Designing a nanobody against the RimM PRC barrel

One leucine, set in a strand of the target, offers a binder both a greasy side chain and a backbone available for hydrogen bonding. That target is the PRC barrel domain of ribosome maturation factor RimM from Heliobacterium modesticaldum.

Target sequence: PDSYYHFQLEGLSVFTEAGERLGQIEEILETGSNDVYVVRQASPPGEVLIPALKSVVLKVDLAAGTMTVRLPDGL

Starting nanobody: QVQLQESGGGLVQPGGSLRLSCAASGFISEYSVLSWVRQAPGEGREWVSSIVLFAGLTYYADSVKGRFTIARDNVKNTLYLLMDSLKSDDTAVYYCARGHMMRMLEFDSWGQGTQVTVSS

Co-folded model of the target and the binder:
Amino acid sequence: PDSYYHFQLEGLSVFTEAGERLGQIEEILETGSNDVYVVRQASPPGEVLIPALKSVVLKVDLAAGTMTVRLPDGL
Amino acid sequence: QVQLQESGGGLVQPGGSLRLSCAASGFISEYSVLSWVRQAPGEGREWVSSIVLFAGLTYYADSVKGRFTIARDNVKNTLYLLMDSLKSDDTAVYYCARGHMMRMLEFDSWGQGTQVTVSS
């Protein structure tokens, strides 16, 4: 199935489609609809928030320990 | 382009309150992060608070937790910072800024700033 428990997702390395590493999932925020993944890295220090939308979260590979995301076009 | 304009700064005594406003013109998506950042004389910029428009998530620096409240009025496209229990070390120019939730701390738009002075 496409559903995951939070413990399965915590610690995954998150990459963009282009292969850029954004960090690891350190926290999952429950919002009442779509969750938000808090992705952090230490070097260089950084944090991004990933909405758990099908248009954004493209692949979860638990065996590889990775998640692939698509950054939305246009800010 | 987004244009941001702060207002509401002023002189206030310690323990007092102020409400800052930031009027935004232009498009703001649900993936935007709206933030307050302050700069005291002779210091670098210090992040104060953010609201992530996706789901309305709010964040505060430890130095202001419990005293400041960030809020947004979607209809007026206006960001607020309600500041209570002000202290002398809250004296600074306060800026509003826009960023993106998937590129945190990379602000693409800044206002001109509004001065807050806390003095006895």
């Amino acid at each position: 199935p496409d559903s995951y428990y939070h413990f399965q997702l915590e610690g995954l390395s998150v990459f963009t489609e282009a292969g850029e590493r954004l960090g690891q999932i350190e926290e999952i925020l429950e919002t009442g609809s779509n969750d938000v993944y808090v992705v952090r890295q230490a070097s260089p220090p950084g944090e991004v928030l990933i909405p758990a939308l099908k248009s954004v979260v493209l692949k979860v590979d638990l065996a590889a320990g990775t998640m692939t995301v698509r950054l939305p076009d246009g800010l | 382009q987004v244009q941001l304009q702060e207002s509401g700064g002023g002189l206030v005594q310690p323990g007092g309150s102020l409400r800052l406003s930031c009027a935004a013109s232009g498009f703001i998506s649900e993936y935007s992060v709206l933030s307050w950042v302050r700069q005291a004389p002779g210091e670098g910029r210090e992040w104060v608070s953010s609201i992530v428009l996706f789901a309305g998530l709010t964040y505060y620096a430890d130095s202001v937790k419990g005293r400041f409240t960030i809020a947004r009025d979607n209809v007026k496209n206006t960001l607020y910072l309600l500041m209570d229990s002000l202290k002398s070390d809250d004296t600074a120019v306060y800026y509003c800024a826009r960023g993106h939730m998937m590129r945190m701390l990379e602000f693409d738009s800044w206002g001109q700033g509004t001065q807050v002075t806390v003095s006895s």

Every structure and outcome here is computed, not measured. The leucine is target L49, whose backbone pairs with that of M101 in the nanobody's CDR3 loop. CDR2 lies over target T31 and V36, while CDR1 reaches target P51 and L53. Each round mutates the best design so far, called the parent, and is judged against it.

What does L57R do in CDR2? Predicted affinity increases, and this variant becomes the parent. The leucine rests against target V36, whereas the longer, positive arginine forms salt bridges with target E27 and E47. Binder Y59 also gains a hydrogen bond to E47. These gains probably outweigh any repulsion from target R40 nearby.

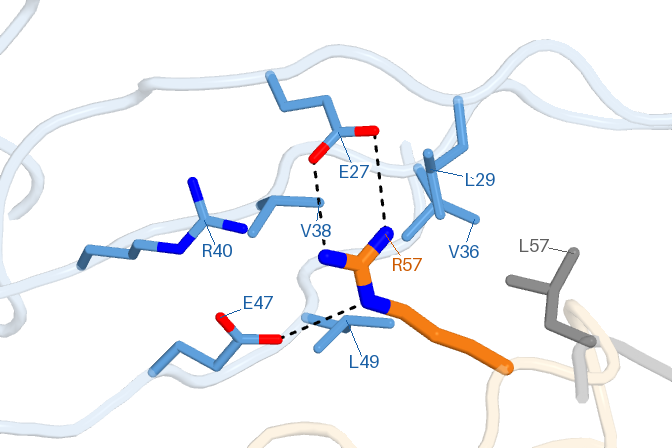
L57R is shown with the old side chain gray, the new one orange, and target residues, including E27, R40 and E47, blue. Dashes in these pictures mark polar contacts in a single prediction; a bond that most other predictions lack is treated as absent in the text.

How does R57D+M102D fare? It is predicted to be strongly deleterious, leaving no reliable bound arrangement. In the parent, binder R57 pairs with glutamates, and CDR3's M102 nestles among target I50, P51, V56, V69, L71 and P72. Aspartate plausibly brings repulsion at the first site and a buried charge at the second, though their effects cannot be separated.

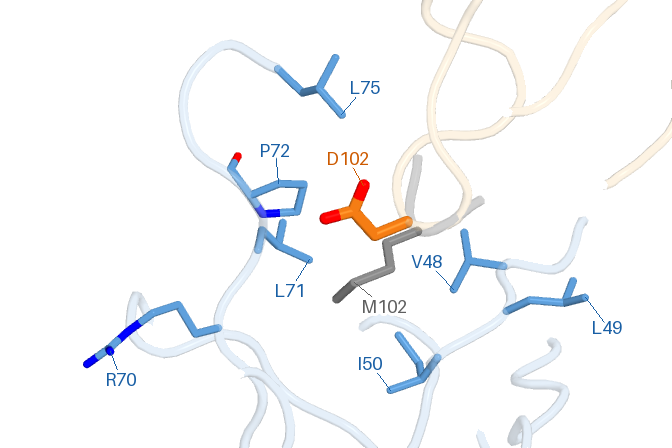
M102D is laid onto the parent's pose beside target I50, L71 and P72.

Does F54L change anything? It is predicted to be neutral, so the parent stays. This CDR2 residue keeps target V36 and trades N34 for T31, suggesting that the aromatic ring is dispensable. Elsewhere, binder Y31 gains a hydrogen bond to target N34, and binder R103 loses its salt bridge to target E20.

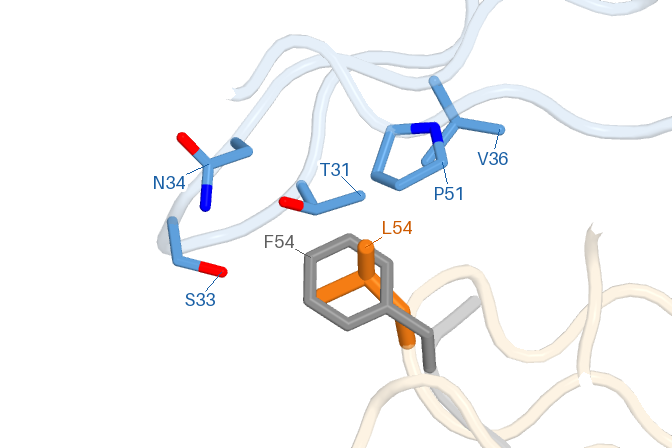
F54L appears with target T31, N34 and V36.

What about F54Y+R57S? The pair is expected to hurt. The tyrosine hydrogen-bonds to target N34 and touches V36 and P51, but the serine only grazes target L29. Losing the arginine's salt bridges is the likeliest cost, although neither mutation is tested alone.

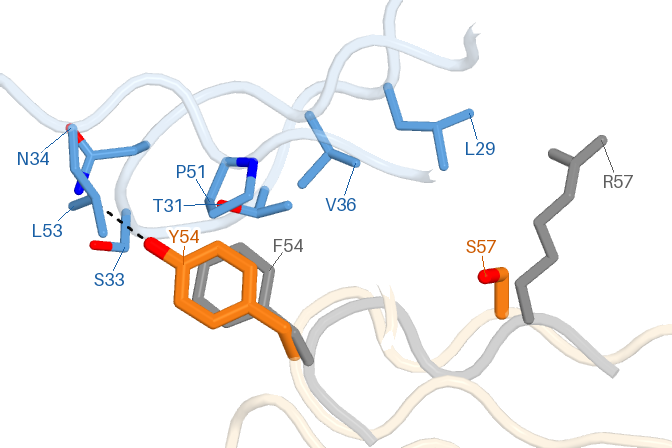
F54Y+R57S is drawn near target L29, N34, V36 and P51.

In CDR3, what follows from H100V+M101F? The nanobody is far less likely to bind, by the model, and has no dependable placement. The parent's H100 lies against target P72 and L75, while its M101 fits among target V36, L49 and P51. Valine may reach too little, or a rigid ring may fit poorly where flexible methionine sits.

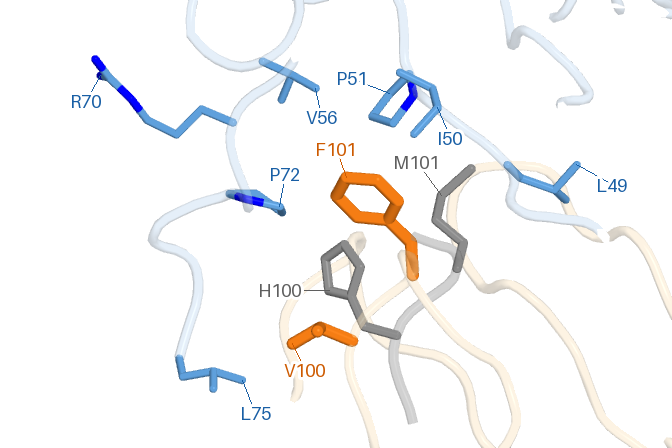
H100V+M101F is shown with target L49, P51, P72 and L75.

How does F54L+M101I compare? The modelled interface deteriorates. Since F54L alone is neutral, suspicion falls on M101I. Isoleucine still touches target V36, L49 and P51, but the backbone hydrogen bond to L49 disappears. A side chain that branches close to its backbone may hinder that pairing.

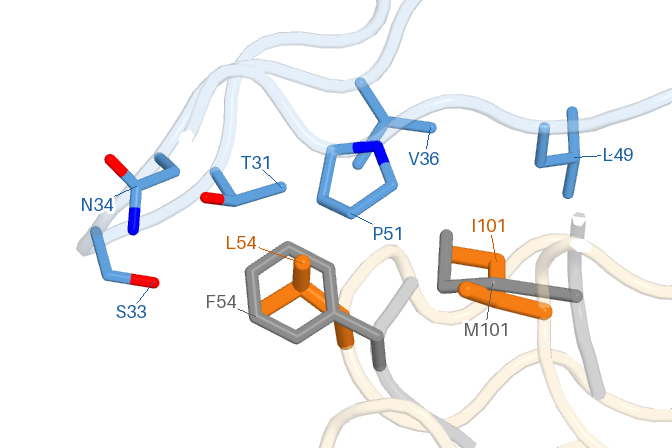
F54L+M101I appears beside target T31, V36, L49 and P51.

What happens with F54S+Y59H, both in CDR2? Predicted affinity decreases. Serine only brushes target T31 and V36, where phenylalanine sits firmly against N34 and V36. Histidine keeps the hydrogen bond to target E47 but loses tyrosine's packing there. Reduced surface contact at either position could be responsible.

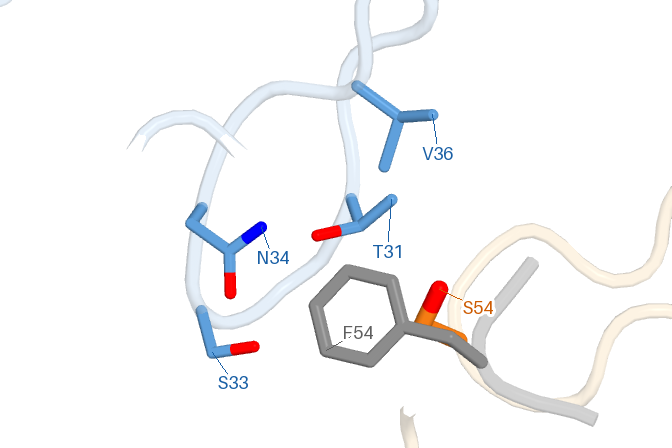
F54S is drawn with target T31, N34 and V36.

Where does Y31K+R103S lead? It is expected to hurt badly, and no trustworthy complex emerges. In the parent, CDR1's Y31 leans on target P51 and L53, while CDR3's R103 pairs with target E20 and lies along L71 and L75. Serine lacks arginine's reach and charge, and lysine may suit a nonpolar patch poorly.

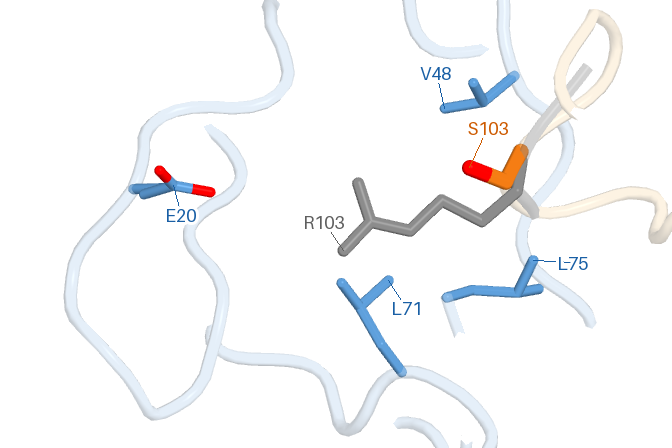
R103S is shown near target E20, L71 and L75.

And if CDR3 carries H100I+R103I? The modelled interface deteriorates sharply, with no settled pose to inspect. Isoleucine might seem to suit target L71, P72 and L75, which the original residues touch between them. The outcome suggests that shape or polarity matters here as well as greasiness.

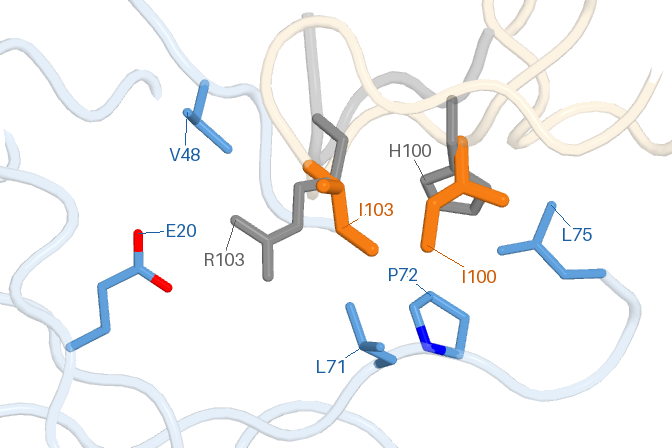
H100I+R103I appears with target E20, L71, P72 and L75.

What is the effect of V52I+H100L? It is predicted to be deleterious. CDR2 position 52 leaves target L49 and merely skims L29, while the new leucine keeps target L75 but loses P72. The nanobody shifts, and its R57 loses the salt bridges. A modest change of shape can apparently disturb contacts elsewhere, though either mutation could be the cause.

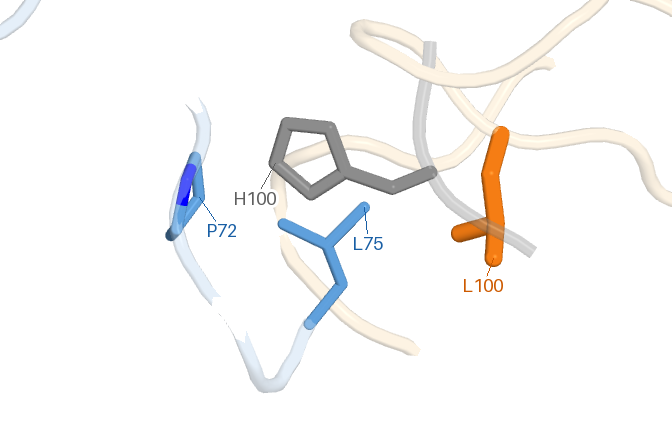
H100L is drawn beside target P72 and L75.

How does Y31A+A55S turn out? The modelled interface improves, and both mutations pass into the parent. Alanine gives up tyrosine's contacts with target P51 and L53, and CDR2 position 55 swaps a faint touch on target L29 for one on L49. These local changes do not explain the gain. It may arise elsewhere, as binder framework residue W47 now meets target P44 and P45, and binder Y59 also reaches P45.

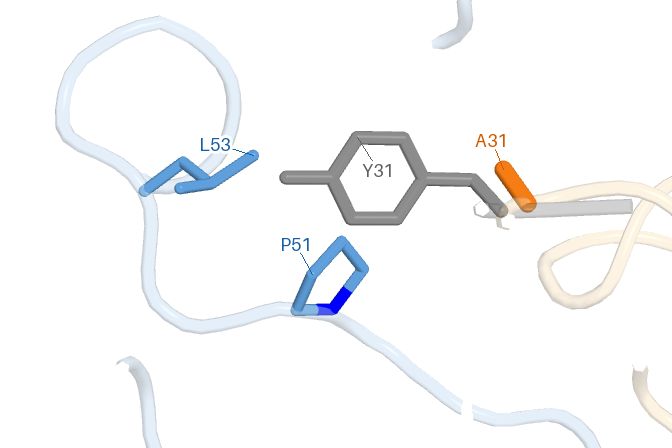
Y31A is shown with target P51 and L53.

What does F54L+S55V do to this parent? It is expected to help, and the pair is carried forward. Valine settles against target L29 and V36, where serine makes hardly any contact. Meanwhile, position 54 loses target T31 and only grazes V36. Valine's nonpolar contact is a plausible reason, since F54L is neutral in an earlier parent, but S55V is not tested alone.

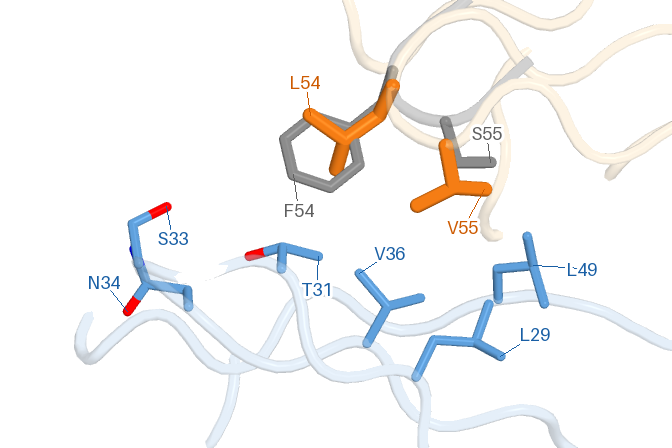
F54L+S55V appears near target L29, T31 and V36.

What comes of V52L+M104E? Predicted affinity decreases steeply, and the model cannot place the nanobody with confidence. The parent's V52 touches target L49, and its CDR3 residue M104 covers target P45 and V48. Leucine may crowd the first site, while glutamate would bring a negative charge to a nonpolar surface beside target E47.

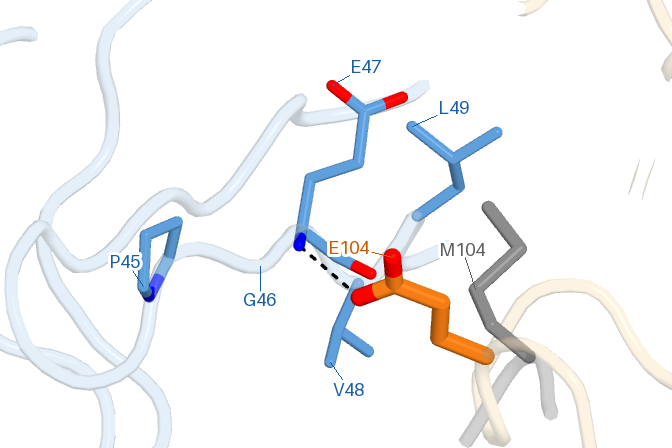
M104E is drawn with target P45, E47 and V48.

Further along CDR3, does L105T+D108G matter? This variant is less likely to bind, by the model. Leucine covers target P44 and P45, which the smaller threonine scarcely reaches. Position 108 has no steady target contact before or after, although glycine could loosen the loop.

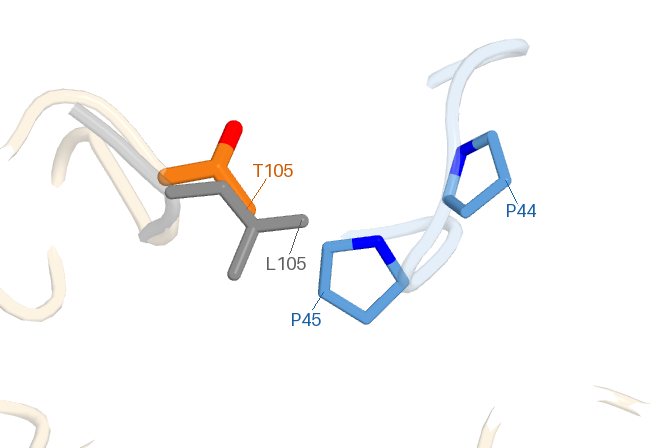
L105T is shown beside target P44 and P45.

How does CDR2 respond to R57N+Y59W? The pair is predicted to be severely deleterious, with no credible docking. In the parent, R57 bridges to target E27 and E47, while binder Y59 hydrogen-bonds to E47 and rests on target P45. Asparagine removes the charge, and tryptophan adds bulk without the hydroxyl, so both could disrupt this network.

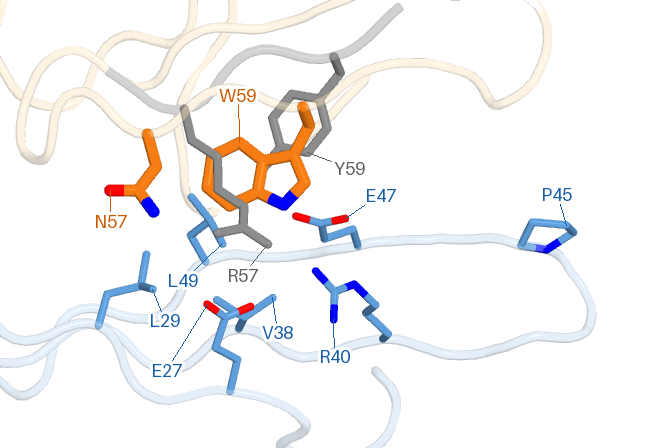
R57N+Y59W appears with target E27, P45 and E47.

What would you expect from M101I+M104P? The modelled interface deteriorates greatly, leaving the pose uncertain. The parent's M101 pairs with target L49, and its M104 lies on target P45 and V48. Isoleucine is already suspected of disturbing that pairing, and proline may add to the damage by constraining the loop's backbone.

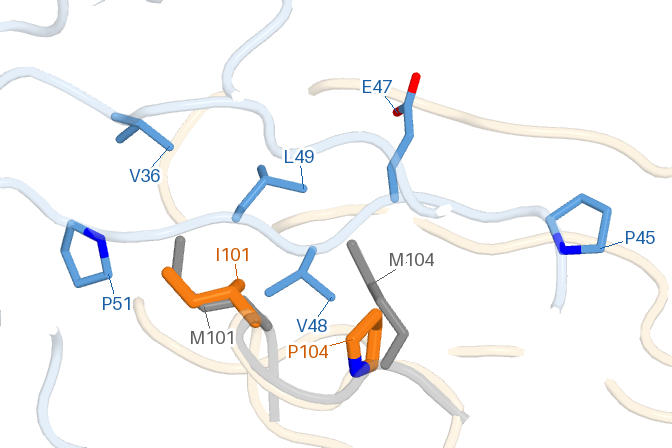
M101I+M104P is drawn near target P45, V48, L49 and P51.

The best design of the series carries Y31A+F54L+A55V+L57R relative to the start. It is far more likely to bind, by the model, and its interface is predicted with confidence.

Final nanobody: QVQLQESGGGLVQPGGSLRLSCAASGFISEASVLSWVRQAPGEGREWVSSIVLLVGRTYYADSVKGRFTIARDNVKNTLYLLMDSLKSDDTAVYYCARGHMMRMLEFDSWGQGTQVTVSS

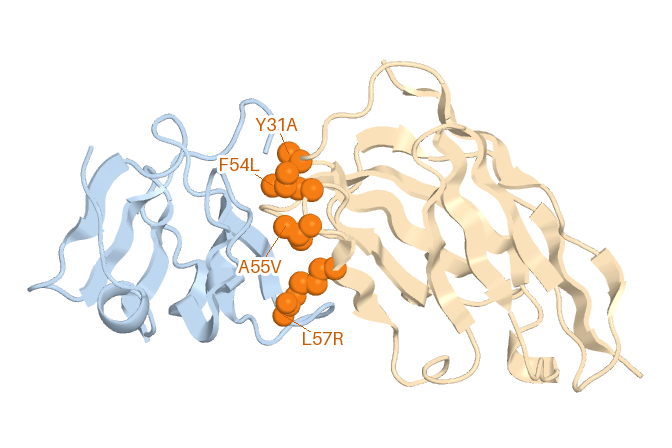
The whole final complex shows the target in pale blue and the binder in pale orange, with side chains that differ from the start as orange spheres.

The predictions favor a CDR3 that pairs its backbone with target L49 through M101 and covers the neighboring nonpolar surface with M102, M104 and L105. They also favor keeping binder H100 against target P72 and L75, and binder R103 near target E20, although that salt bridge can be lost without a net penalty. Support for these positions comes from paired mutations, so their individual weights are uncertain.

In CDR2, the clearest preference is arginine at 57, facing target E27 and E47, with tyrosine at 59 alongside. Compact valines suit binder positions 52 and 55, and framework W47 adds contact with target P44 and P45. Position 54 accepts phenylalanine or leucine, and position 31 needs no large side chain. The predictions argue against removing the positive charge at 57, putting acidic residues on the nonpolar patches, and replacing CDR3's flexible methionines with side chains that are rigid or branch near the backbone.